# Reading the chloroplast ATP synthase epsilon chain as an antibody target

Target, ATP synthase epsilon chain, chloroplastic: MTLNLYVLTPKRILWDSEVKEIILSTASGKIGVLPNHAPIFTGLDIGVLKIRLNDQWFTMTLMGGAARIVNNEITVVAHDGEKGSDIDPQEAQQTLEIAQDS

Starting antibody, heavy chain (HC) and light chain (LC): VH: QVQLQQSGAELARPGASVKLSCKASGYTFTNDPISWVKQRTGQGLEWIGENLPGFDRIYHNEKFRGKATLTADKSSSTAYVQLSSLTSEDSAVYFCARVSLRTYSVYWGQGTLVTVSA VL: DVLMTQTPLSLPVSLGDQASISCRSSQSVVNLSGKNRLEWYLQKPGQSPKLLIYKASNRASGVPDRFSGSGSGTDFTLKISRVEAEDLGVYYCFQSLEAPLTFGGGTKLEIK

Here is the predicted structure of the unmutated complex.
């Protein structure tokens, strides 16, 4: 069983593949998503999206947004994102607020 | 079956505005993006932008900023593009296309011809 | 913007010939998931475009196996192993990685 993950921002399509599992950062905490997860539409905090391929995890930092999960399809619409987890979440929040003002 | 029915041909004067529609059926409108594409007679294809109705998000080609405004009405499963301050450069066929994010299937509307003449 | 350059602009063929069309992007069209966000479309006169190939090498549903896509990064090729009359028209490559999404200039496949 797999999930279909699609991650996009206004500028780029960051991800589009089958995956085994993801972990989302939301206002109410982290949500682990495996195949056959109940439908959900949730806002995302600035934080890390973890993606499990076969036996490996990939990490990206998202600058907020929203996610929809239904029928093993995951669509993540982020304000911005980049590979890795090295970005200070507080600094990223500041950058997002400045960009939204302009 | 998935269908995108576009509004009829438009004949307009320079400086006017027109609003083109793309009515979707055969799938859940909010599940997938609707893209808009321009094609001038005998020329290639230009991406105008896309609307993600399920997220209330619109992504624009900067070339069309101020020219094309994308909207959608979820209750009628209809996407729109409004073209403002028309010039002869806006004379073209305008297509809408639905892209399935999961299956990579793409369904195109039949196109709407816009003719701008003095 | 990602510039998509197609060659040739016109490709005259005899039916049954092999045809090959090149598309080159000004920058990589590979996303973080390692997928080439590169598509091929065919537009016949008076019709809407039709998707042939997605992610550089996958045939869309209903597309005959005489169509094949190859390439990675910035350099892509569409091949038709045995051209049939229904294959005539204008072929476009399209990158769907980065806004603004952009088409190549087109290649007209026509009878010699």
């Amino acid at each position: 069983m797999t999930l279909n993950l699609y991650v996009l921002t206004p500028k780029r399509i960051l991800w589009d593949s089958e995956v085994k599992e993801i972990i989302l950062s939301t206002a109410s905490g982290k949500i682990g998503v495996l195949p056959n997860h109940a439908p959900i539409f949730t806002g995302l905090d600035i934080g890390v999206l973890k993606i499990r391929l076969n036996d490996q995890w990939f990490t990206m930092t998202l600058m907020g947004g929203a996610a929809r999960i239904v029928n093993n399809e995951i669509t993540v619409v982020a304000h911005d994102g980049e590979k890795g987890s090295d970005i200070d979440p507080q600094e990223a929040q500041q950058t997002l607020e400045i960009a939204q003002d302009s | 079956q998935v269908q995108l029915q576009q509004s009829g041909a438009e004949l307009a004067r320079p400086g006017a505005s027109v609003k083109l529609s793309c009515k979707a059926s055969g799938y859940t409108f909010t599940n997938d993006p609707i893209s808009w594409v321009k094609q001038r007679t005998g020329q290639g294809l230009e991406w105008i932008g896309e609307n993600l109705p399920g997220f209330d998000r619109i992504y624009h080609n900067e070339k069309f900023r101020g020219k094309a405004t994308l909207t959608a009405d979820k209750s009628s499963s209809t996407a729109y593009v409004q073209l403002s301050s028309l010039t002869s450069e806006d004379s073209a066929v305008y297509f809408c296309a639905r892209v399935s994010l999961r299956t990579y299937s793409v369904y195109w509307g039949q196109g709407t011809l816009v003719t701008v003449s003095a | 913007d990602v510039l998509m350059t197609q060659t040739p602009l016109s490709l005259p063929v005899s039916l049954g010939d092999q045809a090959s069309i090149s598309c080159r992007s000004s920058q990589s069209v590979v996303n973080l998931s390692g997928k080439n966000r590169l598509e091929w479309y065919l537009q016949k006169p008076g019709q809407s475009p039709k998707l042939l190939i997605y992610k550089a090498s996958n045939r869309a549903s209903g597309v005959p196996d005489r169509f094949s896509g190859s390439g990675s990064g910035t350099d892509f090729t569409l091949k038709i192993s045995r051209v049939e009359a229904e294959d005539l028209g204008v072929y476009y490559c399209f990158q769907s990685l980065e806004a603004p999404l952009t088409f190549g200039g087109g290649t007209k496949l026509e009878i010699k």

Where does the antibody sit? Mostly on target strands, around a greasy patch that includes L8, I13, L14, W15, F41, F58 and V77. Charged target residues stand among them: K11, R12, D16, R68, E73 and K83. HC F55, in CDR-H2, covers F41, A66, A67 and V77. LC L32, in CDR-L1, pairs backbone to backbone with L14, while LC A99, in CDR-L3, does the same with K11. Residues are numbered sequentially along each chain.

How sure is any of this? The structures and the binding outcomes alike come from computation; nobody has measured them. Each trial mutates the template, meaning the best design so far.

## 1. HC R57K with LC N31G, S33P and E98D

Would you keep the variant carrying HC R57K, LC N31G, LC S33P and LC E98D, or drop it? Either way; predicted binding doesn't shift, and the template stays. In CDR-L1, N31 and S33 both lose their hydrogen bonds to D16, though P33 still touches W15. In CDR-L3, D98 trades a salt bridge with K11 for one with R12. In CDR-H2, K57 stays against V77. The conserved charges at 57 and 98 may help offset the CDR-L1 losses.

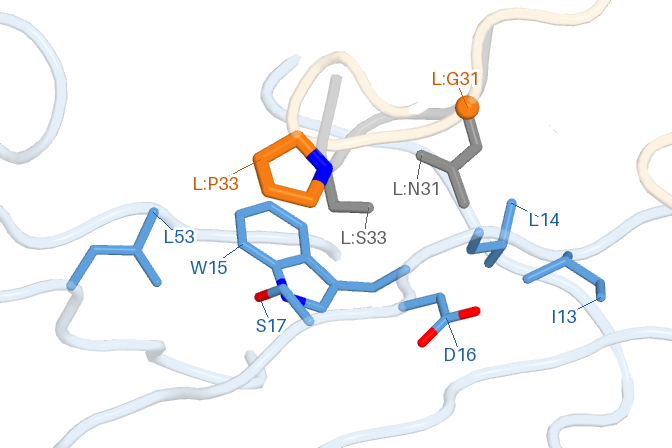
LC S33P and N31G near target L14, W15 and D16, with old side chains gray, new ones orange and target residues blue. Each close-up shows one of several predicted models, with close polar atoms joined by dashes; some don't hold up in repeat predictions, and the text doesn't count them.

## 2. HC R102G with LC L97Y

Does pairing HC R102G with LC L97Y disrupt the binder's association with the target? No, association is predicted to be promoted, and both mutations enter the template. In CDR-H3, R102 gives up a salt bridge with E73, and G102 makes only slight contact there. In CDR-L3, Y97 keeps the backbone pairing with I13 and adds contact with R12. An aromatic ring beside a positive charge is plausibly favorable, but the trial doesn't separate the two mutations.

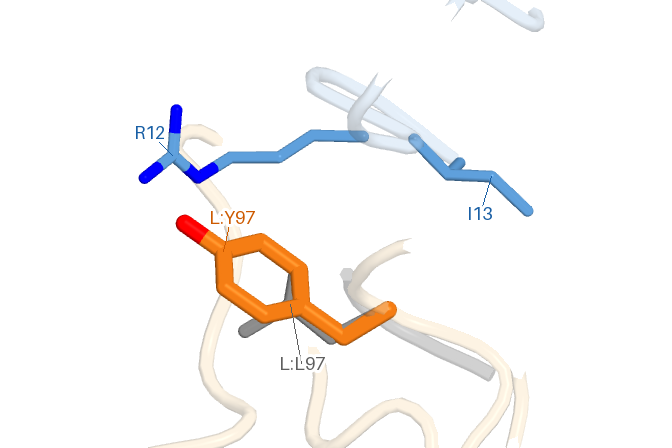
LC L97Y beside target R12 and I13.

## 3. LC A99D

Tell me whether the LC A99D variant gains or loses affinity for the target. It loses a great deal of predicted affinity, so the template stands. A99 sits in CDR-L3, backbone-paired with K11. D99 loses that pairing and merely grazes P10, while neighboring E98 lets go of K11 and R12. Opposite charges should attract D99 to K11, so charge alone doesn't explain the drop; the likelier cause is the lost backbone pairing.

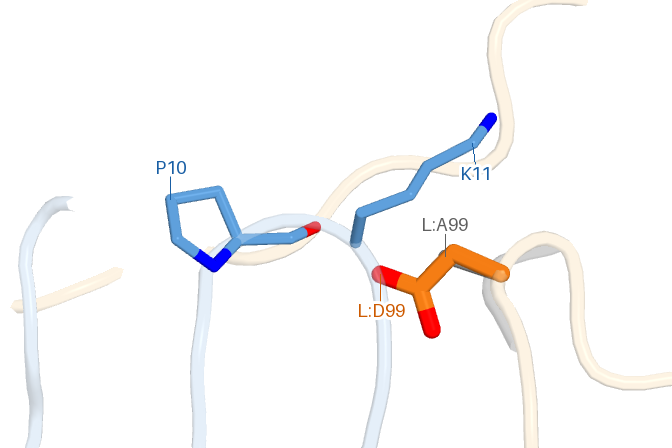
LC A99D by target P10 and K11.

## 4. HC L101I and G102I with LC R37Y and Y97L

Hey, HC L101I and G102I plus LC R37Y and Y97L: good idea or bad idea for binding? Bad idea; predicted binding drops, and the template is unchanged. In CDR-H3, I101 keeps its contacts with Y6, and I102 now rests on E73. In CDR-L1, Y37 replaces a salt bridge to D16 with a hydrogen bond. In CDR-L3, L97 loses R12 but touches I13. Swapping a charged contact for a neutral one may cost something, though four mutations share the result.

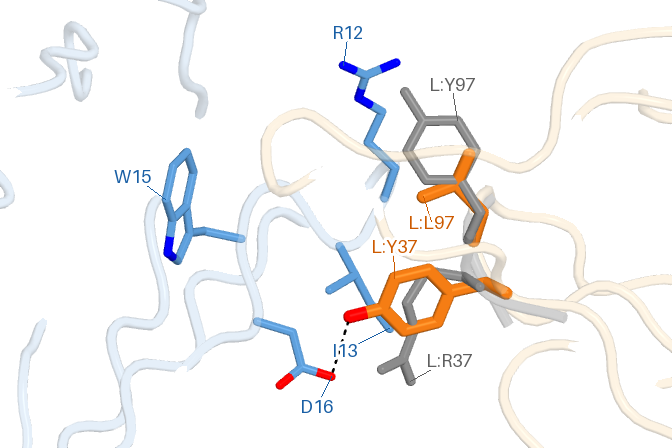
LC R37Y and Y97L facing target R12, I13 and D16.

## 5. HC L52Y and Y104N with LC S33G and A99S

Is the variant with HC L52Y, HC Y104N, LC S33G and LC A99S a weaker or stronger partner for the target? Apparently neither, by prediction, so the template carries on. In CDR-H2, Y52 settles on L8. In CDR-H3, N104 loses Y104's hydrogen bond to D16, and in CDR-L1, G33 loses S33's. In CDR-L3, S99 keeps the backbone pairing with K11 that A99 had. Serine is nearly as small as alanine, which probably helps that pairing survive.

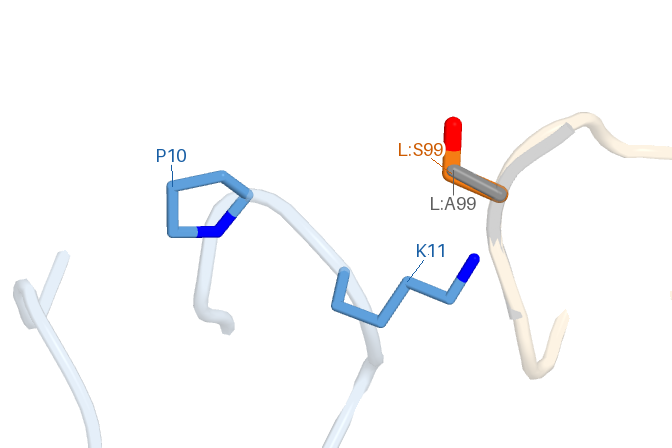
LC A99S by target P10 and K11.

## 6. HC Y59I

What happens to binding of the target when the binder carries HC Y59I? Binding is predicted to improve, and I59 joins the template. This CDR-H2 residue lies against P10 both before and after. The change shows next door: HC R57 gains contact with L8 and a side-chain hydrogen bond to the backbone of T9. The smaller isoleucine may leave R57 freer to reach them.

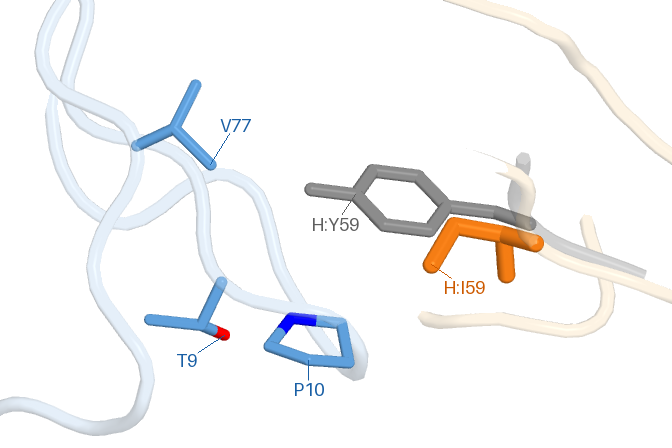
HC Y59I near target T9, P10 and V77.

## 7. LC R37F

Would you keep the LC R37F variant or drop it? Either way; predicted binding holds level, and the template keeps R37. In CDR-L1, F37 still lies on I13 and D16 but can't form R37's salt bridge with D16. Meanwhile LC N31 gains a hydrogen bond to the backbone of L14, and LC K35 gains one to the backbone of D16. These gains may balance the lost charge pair.

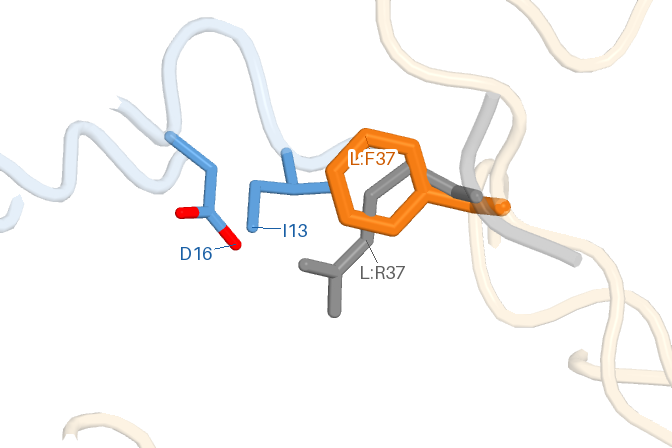
LC R37F against target I13 and D16.

## 8. LC S33Y

Does LC S33Y disrupt the binder's association with the target? Yes, severe disruption is predicted, and the template stays put. S33, in CDR-L1, touches W15 and hydrogen-bonds to the backbone of D16. Y33 reaches M60, K83 and the backbone of T59 instead, yet LC L32 loses its backbone pairing with L14. The larger side chain probably doesn't fit without shifting the loop, so new contacts don't make up for the old ones.

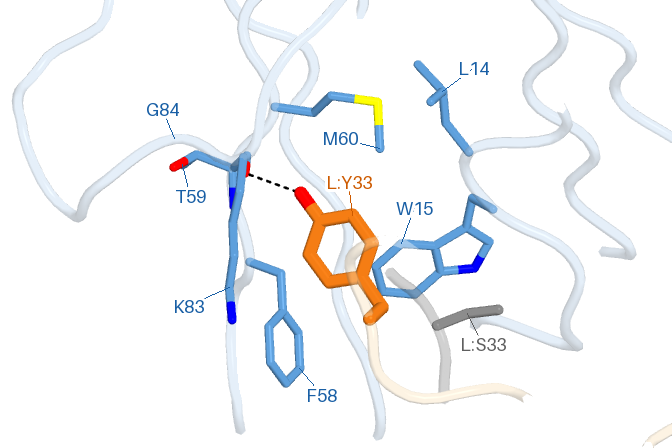
LC S33Y among target W15, T59, M60 and K83.

## 9. HC P33I and L52F with LC R37F and E98D

Tell me whether the variant with HC P33I, HC L52F, LC R37F and LC E98D gains or loses affinity for the target. It gains predicted affinity, and all four mutations move into the template. In CDR-H2, F52 covers L8, T75 and V77, where L52 made only light contact. In CDR-H1, I33 just brushes L8. In CDR-L3, D98 bridges both K11 and R12, where E98 bridged R12 alone. In CDR-L1, F37 gives up the D16 salt bridge. The larger greasy surface at 52 is a likely contributor, but the mutations came together.

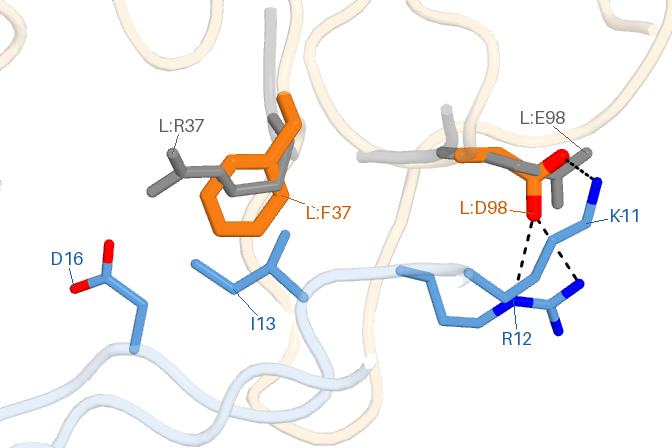
LC E98D and R37F around target K11, R12, I13 and D16.

## 10. HC L101I

Hey, HC L101I: good idea or bad idea for binding? Bad idea; predicted binding drops, and L101 remains in the template. This CDR-H3 residue touches Y6 either way, but I101 loses the backbone hydrogen bond to Y6. Both side chains are greasy and equal in size, so the lost bond is the likelier reason.

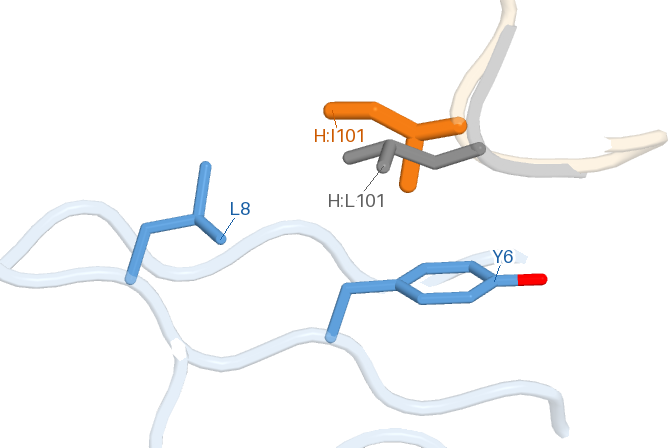
HC L101I by target Y6 and L8.

## 11. LC D98E

Is the LC D98E variant a weaker or stronger partner for the target? Apparently neither, by prediction, and the template keeps D98. In CDR-L3, E98 touches K11 and R12 but forms a salt bridge only with R12, whereas D98 bridges both. Both side chains carry the same negative charge, which may be what matters most here.

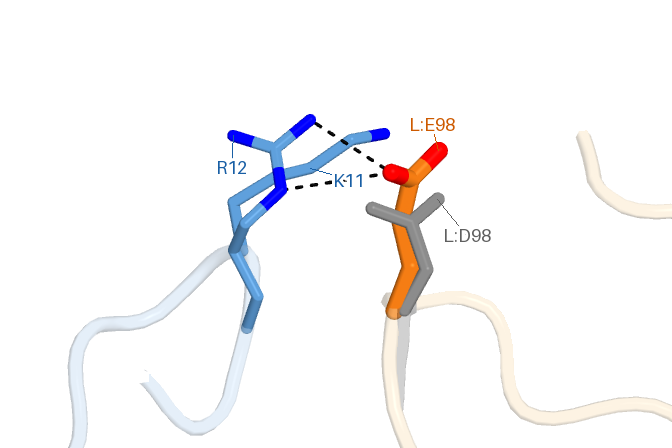
LC D98E between target K11 and R12.

## 12. HC R57Y and L101I with LC F37Y and Y97L

What happens to binding of the target when the binder carries HC R57Y, HC L101I, LC F37Y and LC Y97L? Binding is predicted to deteriorate sharply, and the template is kept. In CDR-H2, Y57 loses L8 and shifts its hydrogen bond from T9 to the backbone of A78. In CDR-H3, I101 again lacks the backbone bond to Y6. In CDR-L1, Y37 gains a hydrogen bond to D16, while in CDR-L3, L97 loses R12. The loss can't be assigned to one mutation, though L101I alone was already unfavorable.

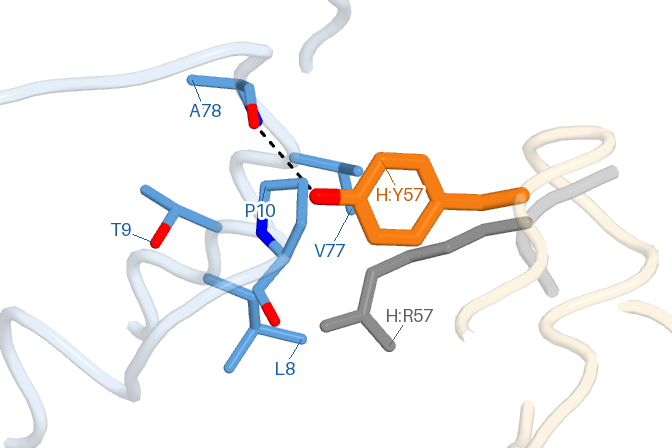
HC R57Y near target L8, T9, V77 and A78.

## 13. HC F52M with LC S33R

Would you keep the variant with HC F52M and LC S33R, or drop it? Drop it; predicted binding suffers badly, and the template stands. In CDR-H2, M52 holds L8 but loses T75 and V77. In CDR-L1, R33 touches W15 and S17 without S33's hydrogen bond to D16. Arginine's bulk may be awkward at 33, but the trial can't divide the blame.

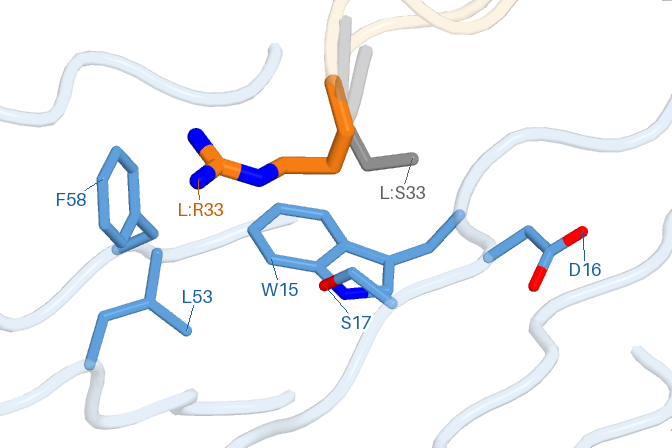
LC S33R near target W15, D16 and S17.

## 14. HC I33P, L101A and G102L with LC S33A

Does combining HC I33P, L101A and G102L with LC S33A disrupt the binder's association with the target? Yes, strongly, by prediction, and the template is unchanged. In CDR-H1, P33 loses its light touch on L8. In CDR-H3, A101 loses the backbone bond to Y6, and L102 moves onto E73. In CDR-L1, A33 keeps W15 but can't hydrogen-bond to D16 through its side chain. Greasy L102 beside charged E73 is a plausible mismatch, one suspect among four.

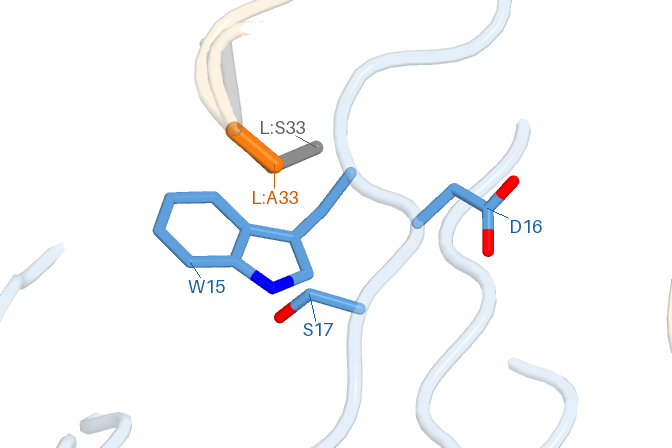
LC S33A by target W15, D16 and S17.

## 15. HC R57L, I59Y and G102R with LC F37Y

Tell me whether the variant with HC R57L, I59Y and G102R and LC F37Y gains or loses affinity for the target. It loses much of its predicted affinity, so the template remains. In CDR-H2, L57 touches V77 but drops L8 and the hydrogen bond to T9, while Y59 still meets P10. In CDR-H3, R102 contacts E73. In CDR-L1, Y37 bonds to D16. Leucine can't replace arginine's polar reach, which may be part of the cost.

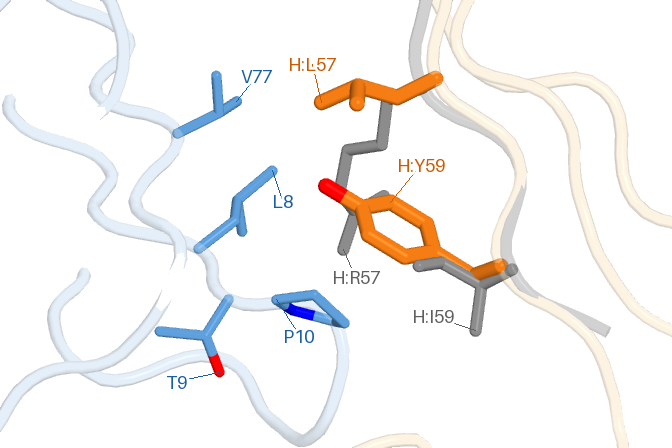
HC R57L and I59Y around target L8, T9, P10 and V77.

## 16. LC F37Y and Y97L

Hey, LC F37Y with Y97L: good idea or bad idea for binding? Bad idea; predicted binding falls steeply, and the template holds. In CDR-L1, Y37 keeps I13 and gains a hydrogen bond to D16. In CDR-L3, L97 keeps I13 but loses R12, and neighboring D98 loses its salt bridge with K11. Leucine lacks the aromatic ring that may suit R12, though the contacts hardly account for so large a fall.

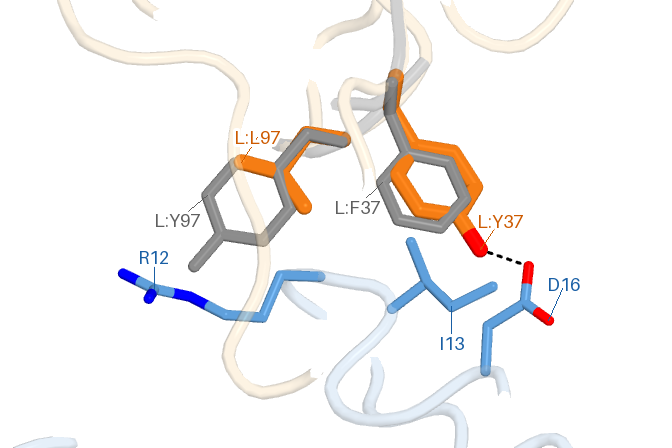
LC Y97L and F37Y near target R12, I13 and D16.

## 17. HC L101M with LC F37V

Is the variant with HC L101M and LC F37V a weaker or stronger partner for the target? Much weaker, the model predicts, and the template is retained. In CDR-H3, M101 keeps both its contact and its backbone bond with Y6. In CDR-L1, V37 only skims I13 and leaves D16, while LC N31 and K35 lose hydrogen bonds to the target's backbone. Valine is probably too small to fill phenylalanine's place, though M101 may contribute.

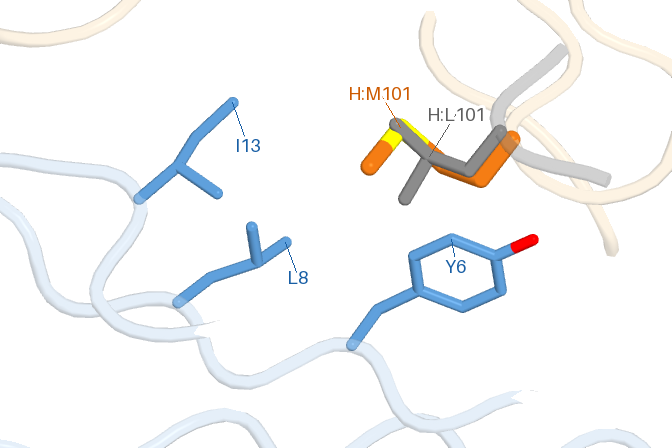
HC L101M near target Y6, L8 and I13.

## What does this target want from a binder?

Which design comes out best? The template from trial 9, predicted to bind far better than the start. It carries HC P33I, L52F, Y59I and R102G, with LC R37F, L97Y and E98D.

Final design: VH: QVQLQQSGAELARPGASVKLSCKASGYTFTNDIISWVKQRTGQGLEWIGENFPGFDRIIHNEKFRGKATLTADKSSSTAYVQLSSLTSEDSAVYFCARVSLGTYSVYWGQGTLVTVSA VL: DVLMTQTPLSLPVSLGDQASISCRSSQSVVNLSGKNFLEWYLQKPGQSPKLLIYKASNRASGVPDRFSGSGSGTDFTLKISRVEAEDLGVYYCFQSYDAPLTFGGGTKLEIK

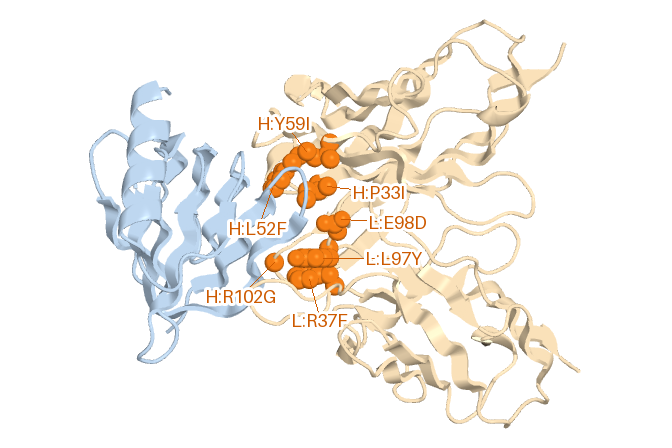
The whole final complex, with the target pale blue, the binder pale orange, and side chains that differ from the start as orange spheres.

What do the predictions favor on the heavy chain? Leucine at 101 beside Y6, since isoleucine alone costs binding, and isoleucine over tyrosine at 59 beside P10. A broad aromatic at 52 over L8 and V77, arginine at 57 and glycine at 102 all look favorable, but those were tested only in combinations.

And on the light chain? A negative charge at 98 facing K11 and R12, with aspartate and glutamate about equal. A small residue at 99, where aspartate is costly and serine seems tolerated. At 33, serine is the safe choice: tyrosine alone is very costly, and arginine appears only in a losing pair. Tyrosine at 97 near R12 is favored, since every return to leucine falls in a losing combination. At 37, phenylalanine matches arginine when tested alone; tyrosine and valine appear only in losing combinations.

What should a designer avoid? Trading away the backbone pairings with K11 and L14 for extra side-chain contact. New contacts alone don't guarantee better predicted binding here.